# Edits to a minibinder against azurin

The target was azurin from Alkalisalibacterium limincola.

Target sequence: MESKMKLAAKLSILAAGLLASQFAFAANCSLTIDSNDAMQFSTDALTVDASCSEVELTLTHSGTLPRNAMGHNWVLATDADAQAAYQDGMQAGIDNEYVKPGDTRVIAYTPVIGGGESTTITFSLDQLEVGGKYTFFCSFPGHFALMKGQFHVTDGG

Starting binder sequence: MKNLSKPKKALIAYIIKAYNKNMDLLKKISAETDSPGHKKFLKDDMEAYAAQFKEVIEDQKQQ

All structures and binding effects described here, however plausible, were computed rather than measured.

Trial 1. Y14V and Y49R were made in the starting binder, the initial reference. Y14 had hydrogen-bonded to target D37 and touched L65, while Y49 lay against target M39. Predicted binding was much weaker. The binder adopted a different pose, with V14 beside target A38 and R49 hydrogen-bonded to target Y98 and touching F140 and P141. A charged arginine may have suited the nonpolar M39 surface poorly, although V14 could also have contributed.

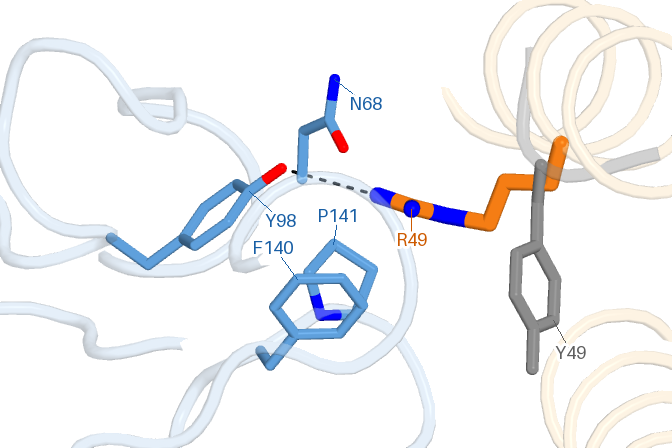
Y49R near target Y98, F140 and P141, with the old binder laid onto the new pose (old side chain gray, new orange, target blue). The close-ups each come from a single predicted structure, whose polar contacts are dashed; a bond that most other predictions lack is treated as absent in the text.

Trial 2. The edits were K8R, H38N and Y49L. Of the original residues, only Y49 had steady target contact, at M39. Predicted affinity was essentially unchanged. L49 still touched M39, and R8 and N38 made no lasting contact, suggesting that an aliphatic side chain could replace the ring at position 49.

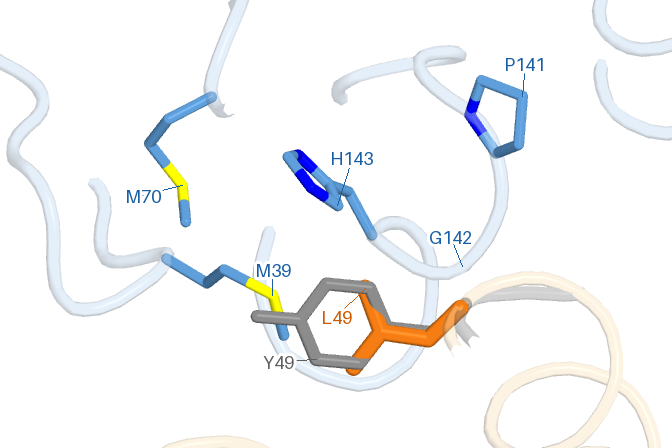
Y49L with target M39, M70 and G142.

Trial 3. N22L, L25F and D45E were combined. N22 had hydrogen-bonded to the target's D37 backbone and touched A38 and M39, while L25 grazed L146. D45 had hydrogen-bonded to target Y86 and the backbone of F144 and A145. The predicted effect was strongly negative. No reliable pose emerged, so new contacts could not be assigned. Leucine cannot reproduce the side-chain hydrogen bond of N22, which offered one possible explanation.

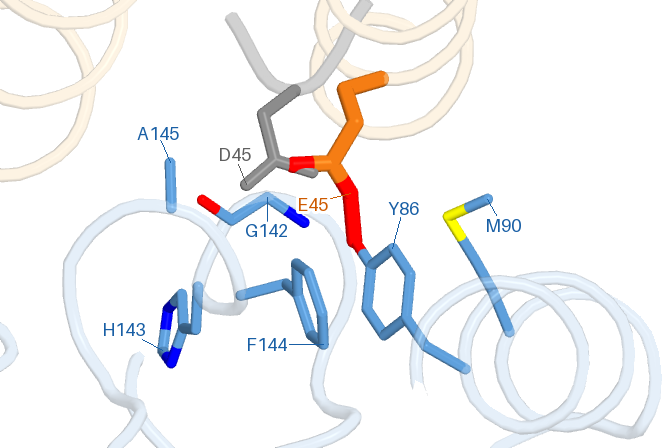
D45E with target Y86, F144 and A145.

Trial 4. This trial introduced A18M, L25K and Q52N. A18 had only brushed target D37 and L65, as L25 had L146, while Q52 rested against F140 and P141. Predicted binding was stronger, and the variant became the reference. M18 lay against target D37, A38 and L65, and K25 hydrogen-bonded to the A38 backbone while touching L146. N52 bonded to the target's N68 backbone and stayed beside F140, though binder I15 lost contact with A69. Fuller packing and the added backbone bonds probably helped, but no edit was tested alone.

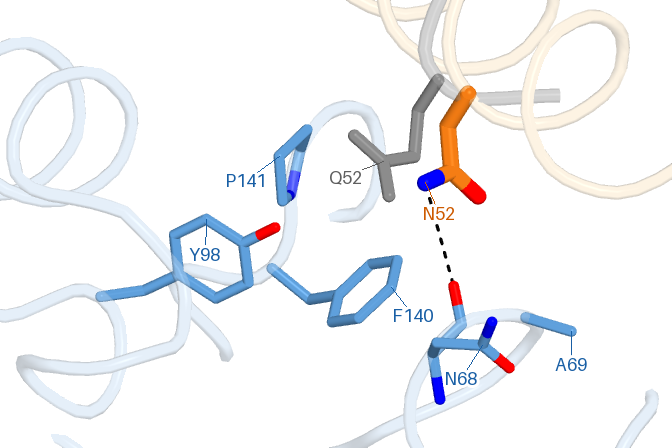
Q52N with target N68, F140 and P141.

Trial 5. Y14F and K25S replaced the residues that hydrogen-bonded to target D37 and the A38 backbone, respectively. Predicted affinity stayed about level. F14 kept contact with target L65, S25 had no steady partner, and binder L26 reached M39. Both hydrogen bonds disappeared, as did that from N52 to target N68, so none of these appeared essential.

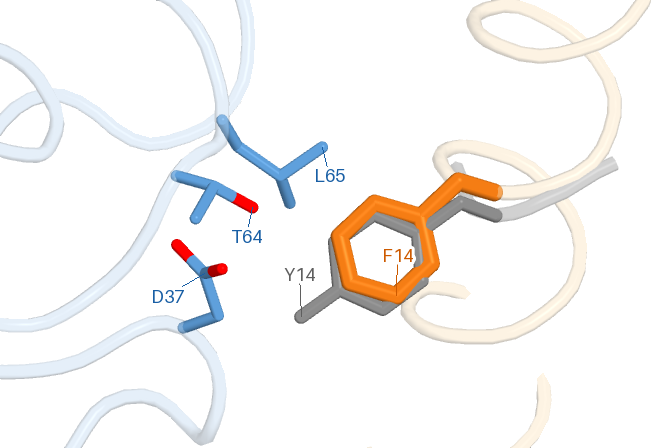
Y14F with target D37, T64 and L65.

Trial 6. K17E, M18L and V56I were applied together. K17 had no steady contact, M18 touched target D37, A38 and L65, and V56 touched A69. The variant had far lower predicted affinity. E17 remained unengaged and I56 stayed on A69, but L18 retained only D37. Binder N22 lost its bond to the D37 backbone, and D45 its bond to that of F144. Branched leucine may have displaced these neighbours, although the other edits could not be excluded.

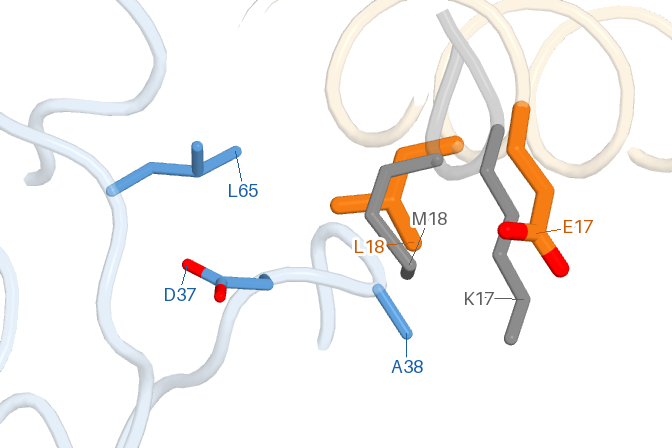
M18L and K17E with target D37, A38 and L65.

Trial 7. The edits were K25F and D45V. K25 had engaged target A38 and L146, and D45 had hydrogen-bonded to Y86 and the F144 and A145 backbone. Predicted binding became much weaker. F25 still touched L146, but V45 met only G142, and the hydrogen bonds from both positions vanished. Because the K25 bond had been dispensable in trial 5, the missing carboxylate was the likelier cause. Backbone NH groups at the start of a helix, as around target F144, commonly favor an acidic partner.

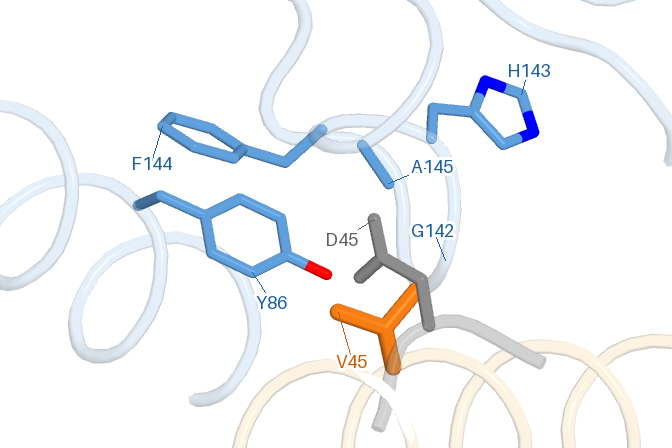
D45V with target Y86, G142, F144 and A145.

Trial 8. S30L, F41A and N52R were tested. S30 had no steady partner, F41 touched target Q83 in this reference, and N52 engaged the N68 backbone and F140. The predicted effect was about neutral. Neither L30 nor A41 held contact with the target, while R52 reproduced the interactions of N52. Position 52 therefore seemed to accept polar side chains of quite different lengths, and the F41 ring appeared expendable here.

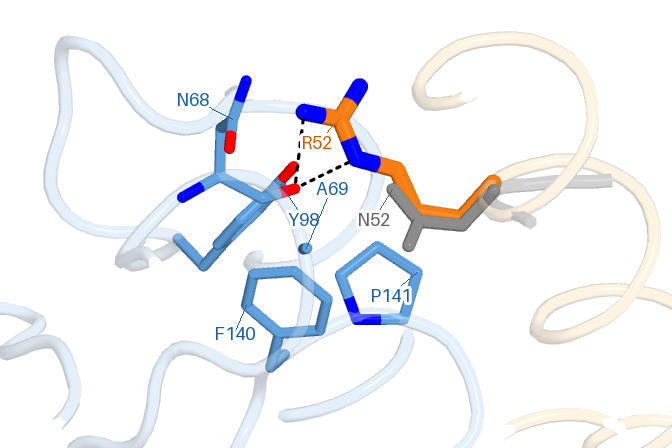
N52R with target N68 and F140.

Trial 9. N22Q and L42F enlarged the residue bonded to the target's D37 backbone and a residue touching target A145. Predicted affinity was markedly lower. F42 remained against A145, while Q22 bonded to the A38 backbone instead. Binder K25 and N52 lost their backbone bonds, although D59 gained a bond to target N68. The longer amide may have shifted the binder against this loop, or the added ring may have crowded A145.

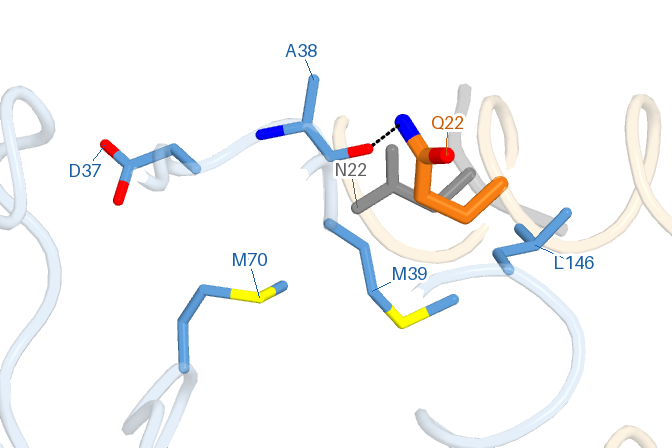
N22Q with target D37, A38 and M39.

Trial 10. This variant carried F41D, D45V and V56D. F41 had touched target Q83 and V56 had touched A69, while D45 bonded to Y86, F144 and A145. Far weaker binding was predicted. The complex could not be modelled with confidence. As in trial 7, removing the acid at position 45 was a plausible cause, perhaps compounded by placing charges at two formerly nonpolar contacts.

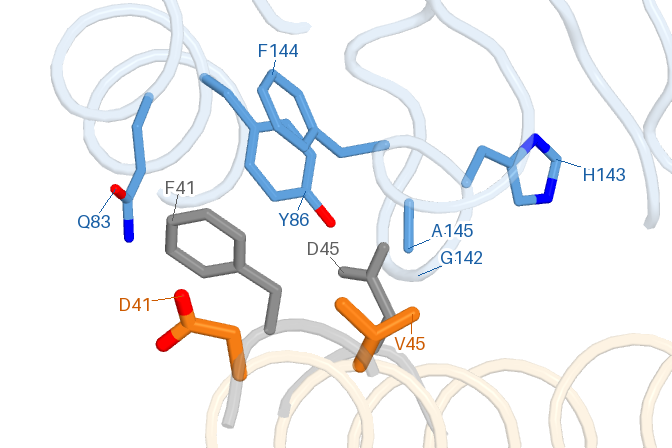
D45V and F41D near target Q83, Y86, F144 and A145, with the variant laid onto the earlier design's pose.

Trial 11. I15T, N22F and L42V were combined. I15 had touched target L65, N22 had bonded to the D37 backbone, and L42 had touched A145. The predicted effect was large and negative. T15 only skimmed L65 and A69, and V42 lost steady contact. F22 spread across target D37, A38, M39 and M70 without a hydrogen bond. Its broader contact apparently did not offset the lost bond and the reduced packing elsewhere.

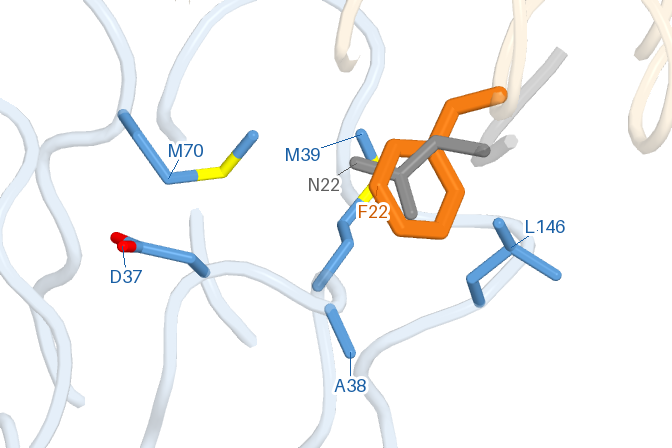
N22F with target D37, A38, M39 and M70.

Trial 12. N22Y and F41H altered the residues facing the target's D37–M39 loop and Q83, respectively. Predicted binding was again much weaker. H41 stayed beside Q83, and Y22 bonded to the backbone of A38 rather than D37. Binder K25 lost its own bond to A38, and D45 lost that to F144. Since position 41 had tolerated alanine, the more likely problem was a tyrosine too bulky for the space N22 had occupied.

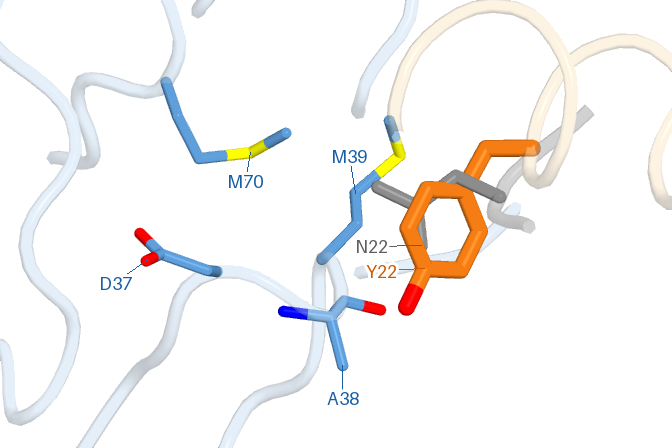
N22Y with target D37, A38 and M39.

Trial 13. D45E was paired with Y49L. D45 had bonded to target Y86 and the F144 and A145 backbone, while Y49 touched M39 and M70. Predicted affinity was higher, and this variant became the reference. E45 preserved those hydrogen bonds and also packed against Y86, while L49 touched M39 and G142. The longer acid may have fitted better beside a smaller neighbour, although the two contributions were not separated. The result also suggested that the loss in trial 3 arose from N22L or L25F.

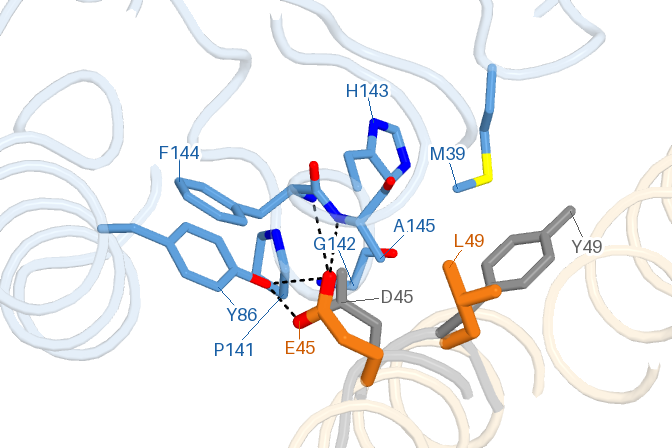
D45E and Y49L with target M39, Y86, G142, F144 and A145.

Trial 14. The edits were Y14F, F41W and L42K. Y14 had bonded to target D37, F41 now lay against Q83, Y86, F144 and A145, and L42 grazed A145. The predicted effect was strongly negative. F14 kept only L65, W41 kept only A145, and K42 had no steady contact. Y14F had been tolerated in trial 5, which pointed to a poorly fitting indole or the new charge at position 42.

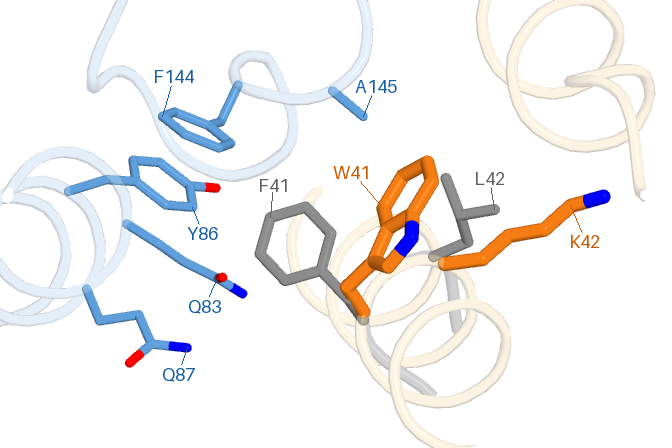
F41W and L42K with target Q83, Y86, F144 and A145.

Trial 15. Y14L, M18T and L26V were introduced. Y14 and M18 had both touched target D37 and L65, with M18 also reaching A38, and L26 had touched L146. Little change in binding was predicted. L14 stayed against L65, T18 against D37 and L65, and V26 against L146. Smaller residues apparently sufficed while these contacts survived, and unlike L18 in trial 6, T18 still reached L65.

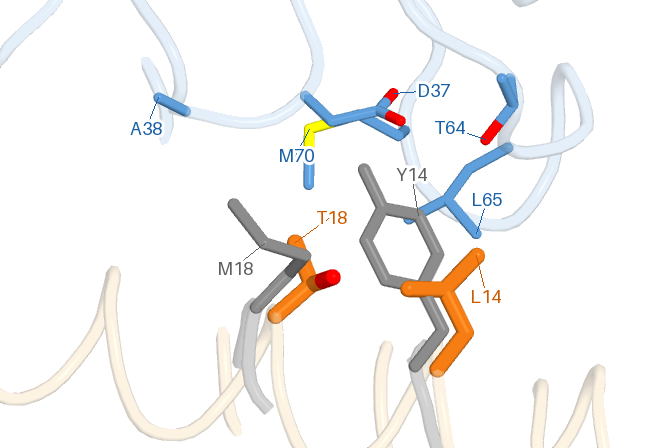
M18T and Y14L with target D37, A38 and L65.

Trial 16. F41I and E45K changed two residues that had both contacted target Y86, F144 and A145, E45 through hydrogen bonds. Predicted affinity was far lower. No dependable pose was obtained. Lysine cannot accept hydrogen bonds from backbone NH groups, so the charge reversal was the likely cause, though F41I may have contributed.

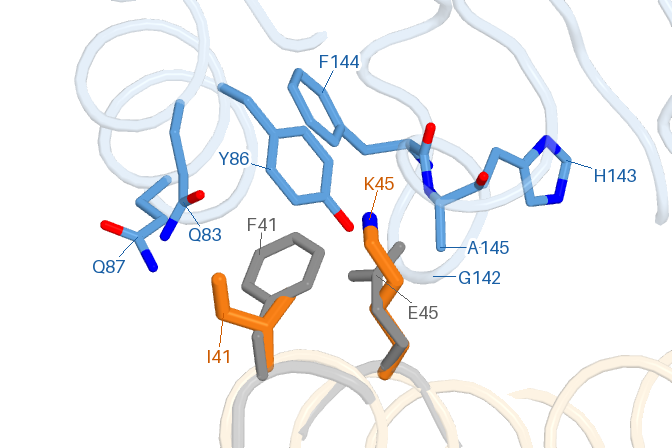
E45K and F41I near target Y86, F144 and A145, with the variant laid onto the earlier design's pose.

The best design was that of trial 13, carrying A18M, L25K, D45E, Y49L and Q52N. Its interface was modelled with confidence, and its predicted binding was much stronger than that of the starting binder.

Final binder sequence: MKNLSKPKKALIAYIIKMYNKNMDKLKKISAETDSPGHKKFLKDEMEALAANFKEVIEDQKQQ

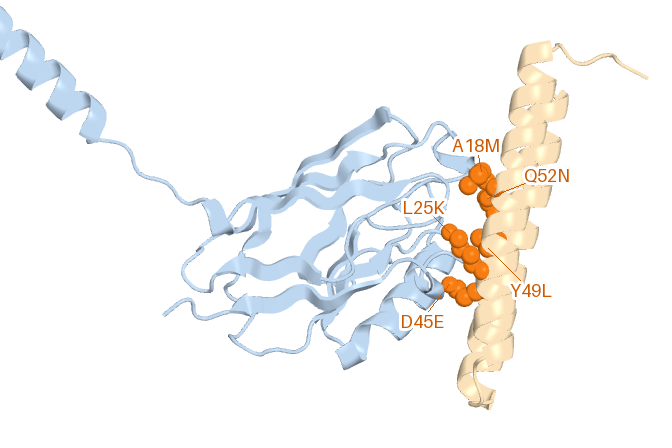
The final complex, with the target pale blue, the binder pale orange and side chains that differ from the start as orange spheres.

The predictions favored two polar anchors on the binder, although every trial involved several edits. One was an acid at position 45, glutamate in the best design, facing target Y86 and the F144 and A145 backbone. The other was the short amide of N22 against the target's D37 backbone. Around these, they favored contact with target L65 from positions 14 and 18, modest nonpolar residues at 26 and 49 against L146 and M39, and a hydrogen-bond donor at 52 near N68. K25 and F41 added contacts but could be made smaller in an earlier reference. Variants with valine or lysine at 45, any tested replacement of N22 or L42, phenylalanine at 25, arginine at 49 or tryptophan at 41 all had much weaker predicted binding, so the predictions favored avoiding these edits.